User: I have a target, FliW from Actinomycetota, a protein that helps bacteria assemble their flagella. Here are the sequences.
Target: MSVPDEPRVLRFRDGIPGFPTALRFVLSDLTDDGTFQLLTNVEDPSLALVVASPWLFFPDYTPELPVGDQVVLGIDRPEEAVLFCTVIADDETEALHLNLRAPFVLNARTLAARQVVLEDTGLPLRATVTAGG
Starting binder, a 74-residue minibinder: QEYRSRGISFSTLVQMFSKLIEHFEKLYETAPEEEKEEYRERLEIFYRKREKARRGEATNKDVVYLFDIFSLLQ

Predicted starting complex, target first:
Amino acid sequence: MSVPDEPRVLRFRDGIPGFPTALRFVLSDLTDDGTFQLLTNVEDPSLALVVASPWLFFPDYTPELPVGDQVVLGIDRPEEAVLFCTVIADDETEALHLNLRAPFVLNARTLAARQVVLEDTGLPLRATVTAGG
Amino acid sequence: QEYRSRGISFSTLVQMFSKLIEHFEKLYETAPEEEKEEYRERLEIFYRKREKARRGEATNKDVVYLFDIFSLLQ
Repeated sequence: MSVPDEPRVLRFRDGIPGFPTALRFVLSDLTDDGTFQLLTNVEDPSLALVVASPWLFFPDYTPELPVGDQVVLGIDRPEEAVLFCTVIADDETEALHLNLRAPFVLNARTLAARQVVLEDTGLPLRATVTAGG
Repeated sequence: QEYRSRGISFSTLVQMFSKLIEHFEKLYETAPEEEKEEYRERLEIFYRKREKARRGEATNKDVVYLFDIFSLLQ
């Protein structure tokens, strides 16, 4: 398999929340270490979301993907799944929030992606991240 | 079980402000004269906040400011 320099296109068959017709996205790094990435729509580059790997901020995060979502995404092995969360800034709380309960899940082999709502209701919808931890 | 978060490293914040500065410096260079003052004012803020981050003094307000600006970029 070639690993080209060009960005790979992720395919969200159900779109993303609020934009059900936005199906094709690319990820690009915002930092040299990849801590934050930008998820940008191919057809409308003004549709862009900042995303992050949840483990960089919550190393104890232990999501379990429902079997139904694994089937829909064609995930046969755990290493095929890549998870990332949107990062939402909130002026009122003066914090960033990650939705640990509903991450985006990407099949790294096929690039199929969707937002998956995890069954563990103890996972926070608005996990807080602040400066300088 | 409670989830303990790690904070955003100041090095990461410096890198993100540097990306904003690079982007806005290009906008400043190509902007019509009547728009240059606005870009210059934004750049001054970015420079100050990047220096705060370099000194380990970035606040949560600085973080929110940074991510709000990124959410507005196209």
Where does the binder sit, and how solid is this picture?

Model: The picture is modelled: structures and binding effects alike are computed, and nothing here is a laboratory measurement. The binder's first loop runs along the target's F57, F58 and P124 and its 127-133 stretch. There binder I8 packs on target F36, F57, L96, V129 and T130. Helix 1 faces target L30 to F36 through binder T12, Q15 and M16. Helix 3 lays V63, V64 and F67 over a greasy patch that includes target V50 and L96, while binder K61 forms a salt bridge with target E94. Each round below is compared with the best design so far, the reference.

User: The first round is R4E/G7P/F10Y/D68K. Binder R4 grazes target F57 and F58, G7 grazes F57, T130, G132 and G133, and F10 packs on G132. D68, on helix 3, lies near target D91, which has the same charge. True or false: these edits make the binder a weaker binder of the target.

Model: False; it is predicted to become a much stronger one, and all four edits carry forward. K68 now forms a salt bridge with target D91 and packs on A89. P7 packs on G132, Y10 on G132 and G133, and E4 grazes what R4 did. Swapping a repelling charge for an attracting one probably helps, though the round doesn't separate the four.

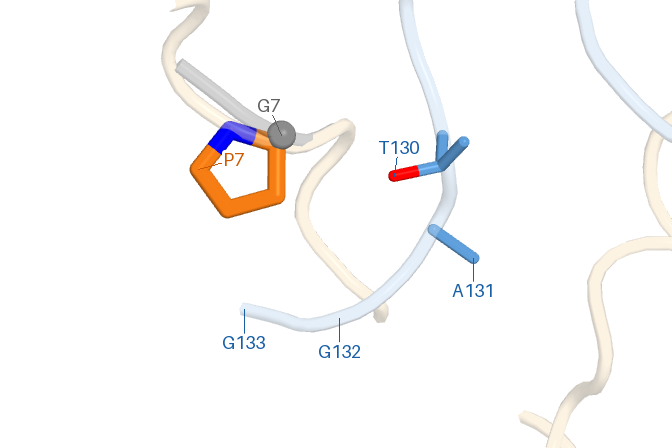
Close-up of G7P, with the old side chain in gray, the new one in orange and target residues T130, A131, G132 and G133 in blue. Only one of the repeated predictions is pictured each time, with dashes for its possible hydrogen bonds; the discussion ignores those that don't recur across predictions.

User: Next, V63I/F67Y on helix 3. V63 packs on target L96 and A131, and F67 on F36, V50, V87 and L96. Would this be a step backward for the binder?

Model: Yes, a large one: predicted binding worsens sharply, and the reference stays. The model settles on no pose it trusts, so there are no new contacts to read. One possible reason is that tyrosine brings a polar hydroxyl to a greasy patch, but V63I could equally be to blame.

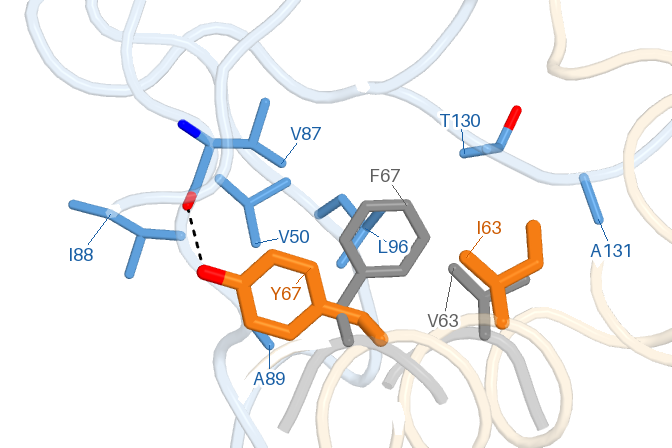
Close-up of F67Y and V63I, with target residues V50, V87, I88, A89, L96, T130 and A131.

User: Then Q1N/K19R/V64T. Q1 has no steady contact, K19 packs on target L30, and V64 packs on target A89, D90, D91, E94 and A95. Is this variant worse at binding the target than the reference?

Model: Yes, it is predicted to be worse, so none of it is kept. N1 still touches nothing and R19 still packs on L30, but T64 keeps only E94 and A95. Threonine is more polar than valine, which may suit this spot less well; the round doesn't isolate it.

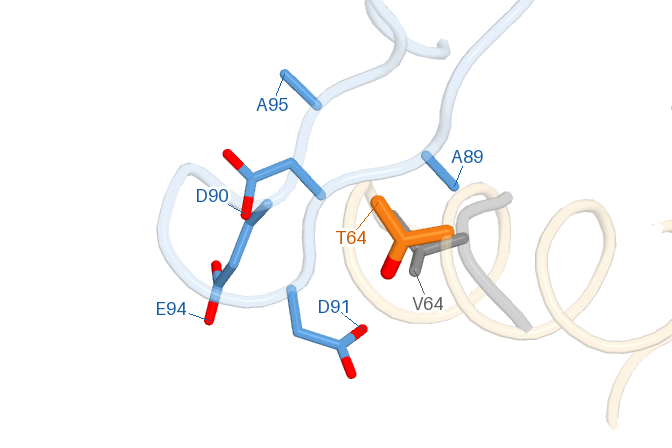
Close-up of V64T, with target residues A89, D90, D91, E94 and A95.

User: Now S5F/L73F. Binder S5 packs on target F58 and V129, and its side chain hydrogen-bonds to the backbone of T128. L73 has no steady contact. Would one anticipate this variant to bind the target less well than the reference?

Model: Yes, it is predicted to bind less well, and the reference is unchanged. F5 packs on F58, V129 and T130, but the hydrogen bond to T128 is gone, and F73 touches nothing steadily. Phenylalanine's side chain can't make that bond, a plausible cost that its extra packing doesn't seem to repay.

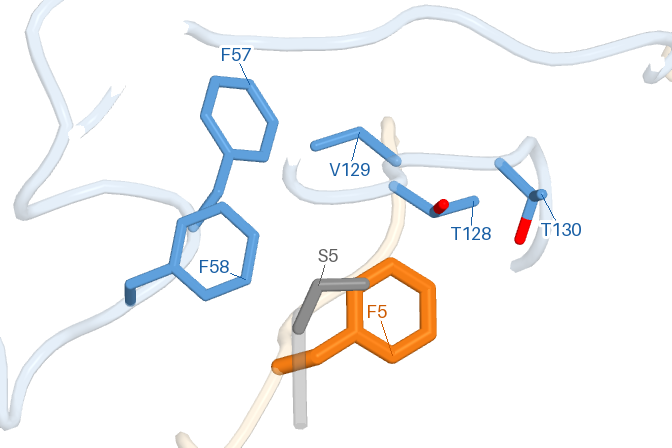
Close-up of S5F, with target residues F57, F58, T128, V129 and T130.

User: The next round is I8M/K19F/K61L. I8 packs on target F36, F57, L96, V129 and T130, with backbone hydrogen bonds to T130, G132 and G133. K19 packs on L30, and K61 packs on E94 and forms a salt bridge with it. True or false: the edits make the binder a weaker binder.

Model: True; it is predicted to become weaker, and the reference holds. M8 loses L96, T130 packing and the backbone bond to G133. F19 keeps L30, while L61 still packs on E94 but, being uncharged, can't form the salt bridge. That loss may contribute, but so may the change at position 8.

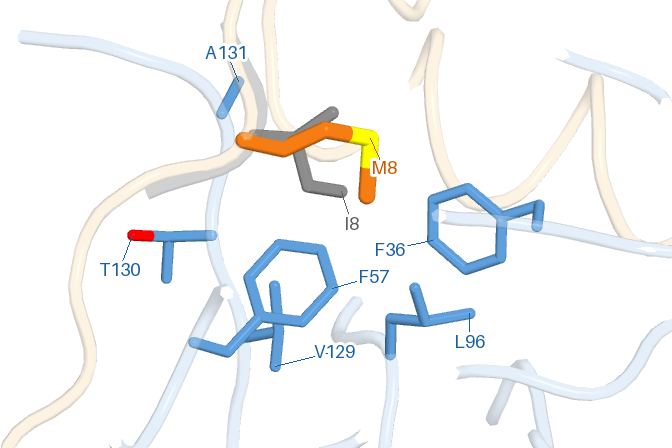
Close-up of I8M, with target residues F36, F57, L96, V129, T130 and A131.

User: Then Y3I/S5V/Q15Y/M16L. Y3 packs on target F58, L100, L123 and P124. S5 is as before. Q15 packs on T31 and D32, with a side-chain hydrogen bond to the backbone of D32, and M16 packs on L30, T31 and F36. Would this be a step backward?

Model: Yes, a big one, by prediction; all four edits are dropped. I3 merely grazes target D60, V5 keeps only F58, Y15 loses its hydrogen bond, and L16 loses F36. Isoleucine is smaller than tyrosine and has no aromatic ring, which may explain the loss at position 3, but the damage is spread over all four sites.

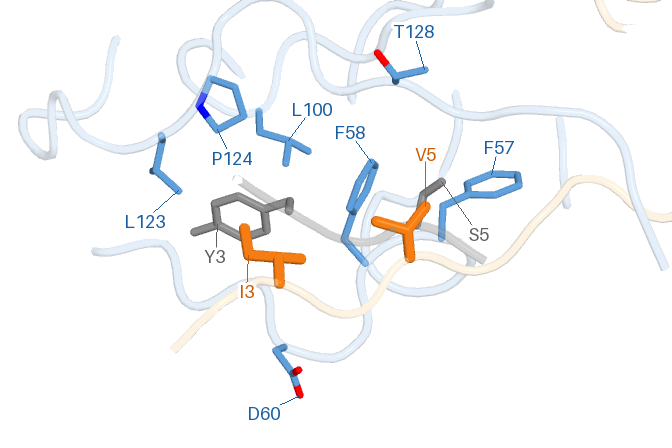
Close-up of S5V and Y3I, with target residues F57, F58, D60, L100, L123, P124 and T128.

User: Next comes S9A/K61R. S9 only brushes target G133, while K61 has its packing and salt bridge with E94. Is this variant worse at binding the target than the reference?

Model: Yes, it is predicted to be worse, and the reference remains. Yet A9 still brushes G133, and R61 keeps both the packing and the salt bridge. Small losses appear elsewhere, such as binder V63 leaving target A131, but T12 gains contacts. The contacts don't really explain the drop.

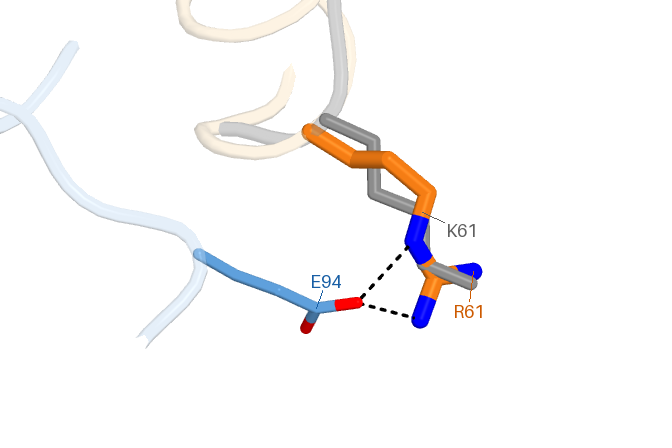
Close-up of K61R, with target residue E94.

User: Now I8V/N60A/K61Y/Q74K. I8 and K61 have the contacts already described. N60 packs on target E94 and T130, and its side chain hydrogen-bonds to the backbone of A131. Q74 grazes S46. Would one anticipate this variant to bind the target less well than the reference?

Model: Yes, it is predicted to bind much less well, so nothing is adopted. No trustworthy pose emerges, and the new contacts can't be read. Alanine can't make N60's side-chain hydrogen bond and tyrosine can't make K61's salt bridge, so either loss could matter, as could the smaller valine at position 8.

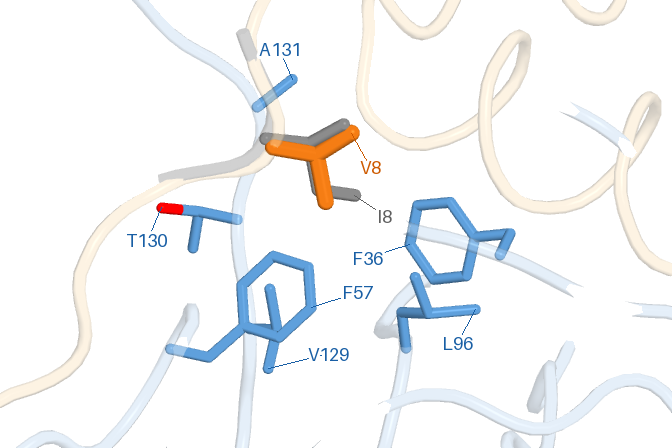
Close-up of I8V, with target residues F36, F57, L96, V129, T130 and A131.

User: Then P7E/S9Q/T12L/K19Y. P7 packs on target G132, S9 brushes G133, T12 packs on F36, and K19 packs on L30. True or false: this makes the binder a weaker binder of the target.

Model: False; its predicted binding barely shifts. With no gain to bank, the reference stays. E7 packs on A131 and G132, Q9 still brushes G133, L12 trades F36 for T31 and T35, and Y19 stays on L30. The contacts are mostly exchanged rather than lost, which fits the flat result.

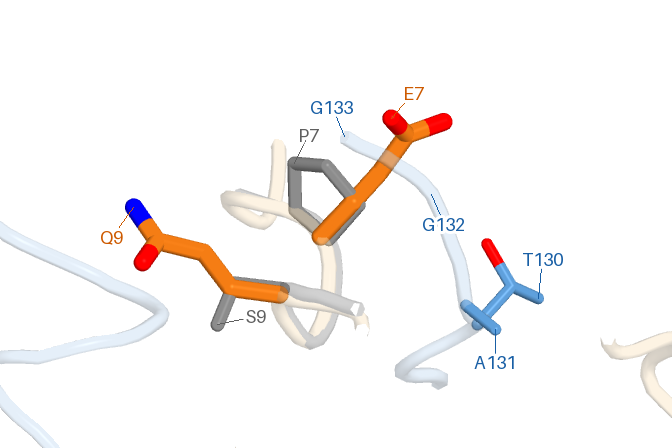
Close-up of P7E and S9Q, with target residues T130, A131, G132 and G133.

User: Next, P7F/K68F/S71L. P7 packs on target G132, K68 packs on A89 and D91 with a salt bridge to D91, and S71 brushes A48. Would this be a step backward?

Model: Yes, predicted binding worsens, and the reference stands. The binder shifts on the target. F7 packs on F57, V129 and T130, and L71 on A89, but F68 has no steady contact. Binder S5 also loses its hydrogen bond to T128, and R6 its backbone bond to F57. Uncharged phenylalanine can't pair with D91, a likely part of the cost.

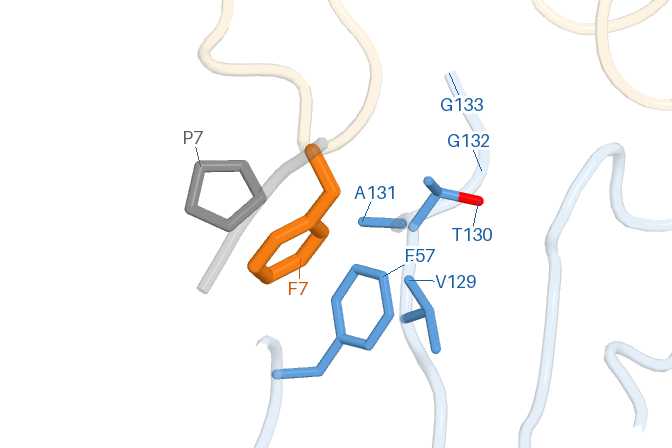
Close-up of P7F, with target residues F57, V129, T130, A131, G132 and G133.

User: Now I8E/Y10W/K19R/L73I. I8 sits in its greasy surroundings, Y10 packs on target G132 and G133, K19 packs on L30, and L73 has no steady contact. Is this variant worse at binding the target than the reference?

Model: Yes, it is predicted to be worse, and no edit is retained. The pose shifts again. E8 just grazes T130, W10 touches nothing steadily, and I73 brushes P17. R19 does gain a salt bridge with D32 and a side-chain hydrogen bond to the backbone of D29, evidently not enough to compensate. A charged glutamate is probably a poor match for the greasy site I8 fills.

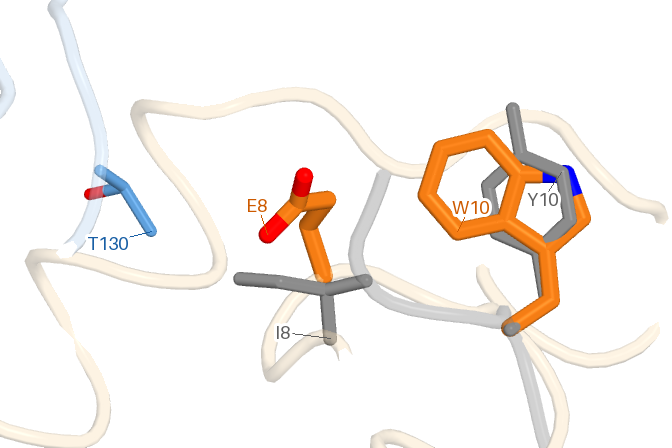
Close-up of I8E and Y10W, with the old binder laid onto the new pose and target residue T130.

User: Then Q1N/S5G. Q1 has no steady contact. S5 packs on target F58 and V129, with its side chain hydrogen-bonded to the backbone of T128. Would one anticipate this variant to bind the target less well than the reference?

Model: No; it is predicted to bind better, and both edits join the reference. N1 still touches nothing. G5 gives up the side-chain contacts, but its backbone now hydrogen-bonds to the backbone of T128, as does that of binder Y3. With no side chain to accommodate, glycine may let the loop make these bonds.

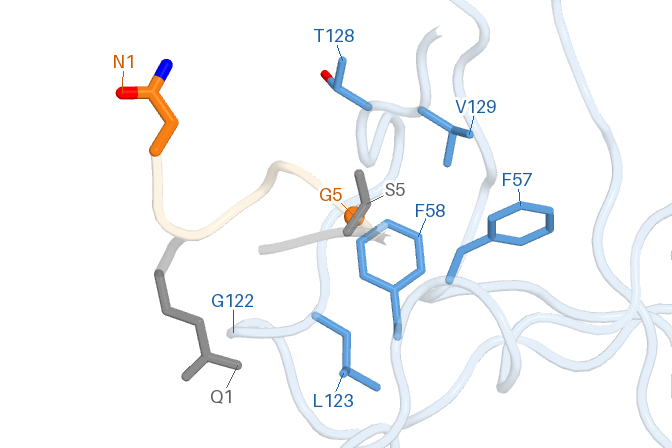
Close-up of S5G and Q1N, with target residues F57, F58, G122, L123, T128 and V129.

User: From that reference, Y3F/T12Y/K68G/Q74F. Y3 packs on target P124 and has its backbone bond to T128. T12 packs on F36, K68 packs on A89 and salt-bridges D91, and Q74 packs on P45 and S46. True or false: the binder becomes a weaker binder.

Model: False; predicted binding stays about level, and the reference isn't replaced. F3 keeps P124 and the backbone bond and adds A127. Y12 reaches T31, D33, T35, F36 and L56, with hydrogen bonds to D33 and T35. F74 moves to L38 and A48. G68 only grazes A89, its salt bridge gone. The larger side chain at 12 may offset the charge lost at 68.

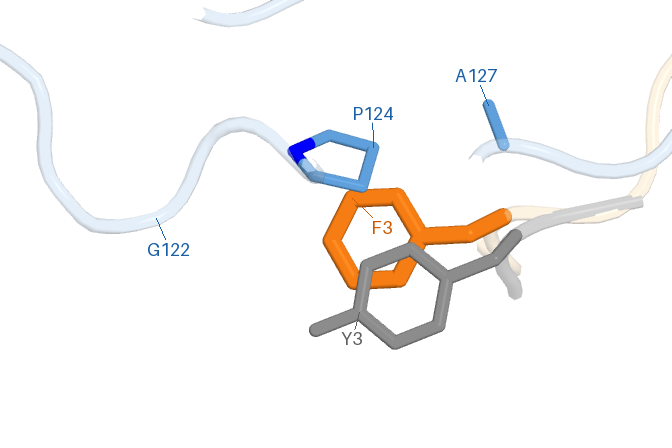
Close-up of Y3F, with target residues G122, P124 and A127.

User: Next, V63A/F67M. V63 packs on target L96 and A131, and F67 on F36, V50, V87 and L96. Would this be a step backward for the binder?

Model: Yes, predicted binding worsens, and the reference is kept. A63 barely reaches L96 and A131, and M67 holds F36, V87 and L96 but not V50. Binder K61 also loses its salt bridge with E94. Alanine is smaller than valine and fills less space, a plausible cause, but F67M isn't cleared by this round.

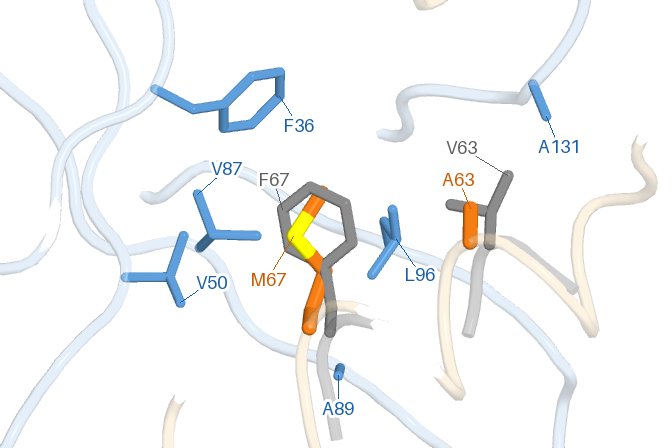
Close-up of F67M and V63A, with target residues F36, V50, V87, A89, L96 and A131.

User: F67M comes again, now as S9P/T12F/F67M. S9 has no steady contact in this reference, T12 packs on target F36, and F67 is as just described. Is this variant worse at binding the target than the reference?

Model: No, it is predicted to be better, and all three edits carry forward. P9 packs on L56, F12 on T31, D33, T35, F36 and L56, and M67 on F36, V50 and L96. Phenylalanine's larger greasy surface at position 12 is a likely contributor, though the three edits arrive together. At least in this company, methionine at 67 is tolerated.

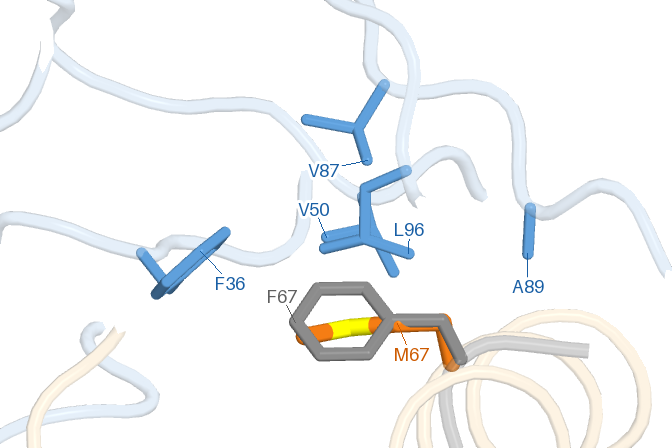
Close-up of F67M, with target residues F36, V50, V87, A89 and L96.

User: Now Y3K/S71A. Y3 packs on target P124 and A127 and keeps its backbone bond to T128. S71 grazes S46, A48 and V50. Would one anticipate this variant to bind the target less well than the reference?

Model: No, it is predicted to bind comparably, and the reference stays put. K3 packs on F58 and P124 and keeps the backbone bond, while A71 still grazes S46 and A48. That preserved bond may be why losing the aromatic ring costs so little.

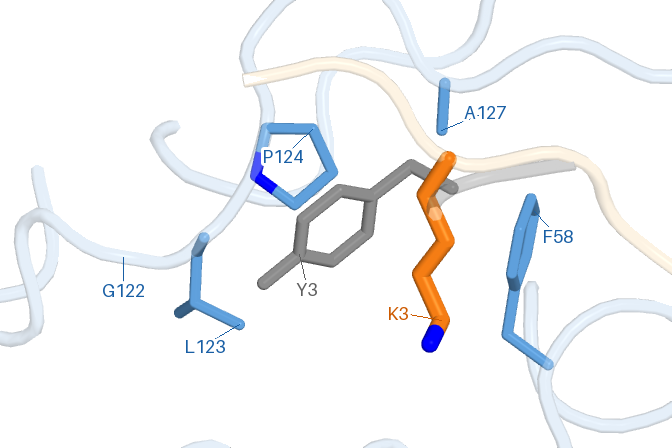
Close-up of Y3K, with target residues F58, G122, L123, P124 and A127.

User: Then R42K/Y47K, both on helix 2, where neither residue has a steady target contact. True or false: this makes the binder a weaker binder of the target.

Model: False; predicted binding hardly moves, and the reference is unchanged. K42 and K47 touch nothing on the target either, so a flat result is what their position would suggest.

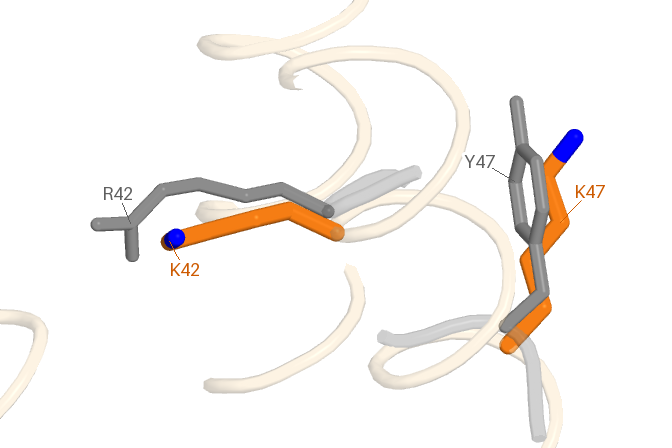
Close-up of R42K and Y47K, with no target residue close enough to be drawn.

User: Next, R6Y/I8Y/M16Q. R6 packs on target F57 and P59, with a backbone bond to F57. I8 has its greasy contacts plus backbone bonds to T130 and G132. M16 packs on L30, T31 and F36. Would this be a step backward?

Model: Yes, a large one by prediction, and the reference survives intact. The model reaches no reliable pose, so the new contacts stay unknown. Tyrosine is bulkier and more polar than isoleucine, and glutamine more polar than methionine; either could disturb greasy packing, but the round can't say which does.

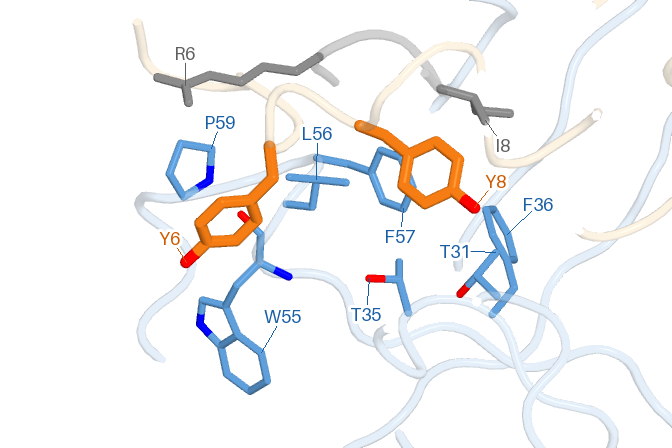
Close-up of I8Y and R6Y, with the variant laid onto the earlier design's pose and target residues T31, T35, F36, W55, L56, F57 and P59.

User: Now Y3L/A58T/K68D. Y3 packs on target P124 and A127 with its backbone bond to T128, A58 grazes A131, and K68 packs on A89 and salt-bridges D91. Is this variant worse at binding the target than the reference?

Model: Yes, it is predicted to be much worse, and the edits are discarded. The pose shifts. L3 packs on F58 and P124 without the backbone bond, and neither T58 nor D68 has a steady contact. Binder P7, I8 and P9 each lose a contact too. Aspartate can't form a salt bridge with the like-charged D91, which probably hurts, though not necessarily alone.

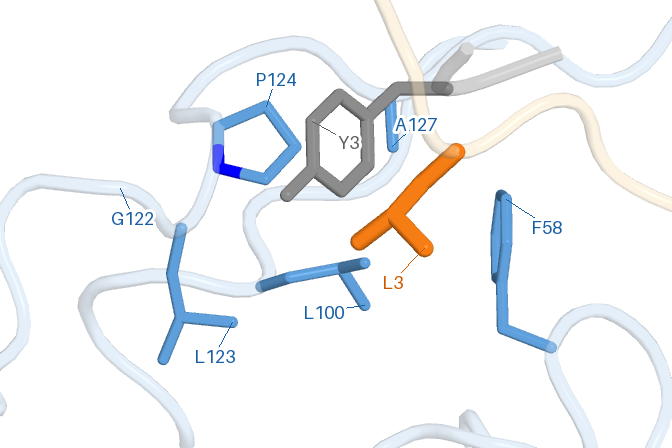
Close-up of Y3L, with target residues F58, L100, G122, L123, P124 and A127.

User: Which design stands best overall?

Model: The reference that came out of S9P/T12F/F67M. It is predicted to bind far better than the start, and it carries Q1N, R4E, S5G, G7P, S9P, F10Y, T12F, F67M and D68K.
Best design: NEYEGRPIPYSFLVQMFSKLIEHFEKLYETAPEEEKEEYRERLEIFYRKREKARRGEATNKDVVYLMKIFSLLQ

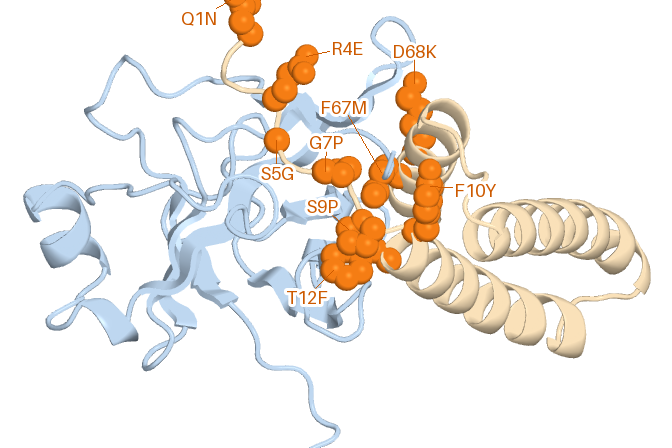
The whole final complex, with the target in pale blue, the binder in pale orange and the side chains that differ from the start as orange spheres.

User: So what does this target want from a binder?

Model: The predictions favor a greasy core with charges at its edge. At binder position 8, isoleucine fills the site formed by target F36, F57, L96 and V129; methionine, valine, glutamate and tyrosine all appear in rounds that fall, though never alone. Valine is favored at 63 and 64. Position 67 takes phenylalanine or methionine, while tyrosine appears only in a failing round. At 12, a large aromatic looks useful against target T35, F36 and L56.

In the first loop, backbone bonds to target T128 seem to matter. Glycine at 5 is favored over serine, and the bulkier phenylalanine and valine appear only in designs predicted to be worse. Position 3 accepts tyrosine, phenylalanine or lysine while its backbone bond holds; isoleucine and leucine appear in rounds that fall sharply.

At the edge, lysine at 68 suits target D91. Aspartate there is best avoided, though glycine in a level round suggests the salt bridge isn't indispensable. Lysine is also favored at 61, facing target E94: leucine, tyrosine and even arginine come with losses, the last unexplained. Q15 and N60, whose side chains hydrogen-bond to the target's backbone, look worth keeping, as their replacements appear only in designs predicted to be much worse. Helix 2, at least at 42 and 47, seems free to vary.

Most edits were tested in groups, so these are leanings to test one at a time, and whether any of these designs really binds is still unknown.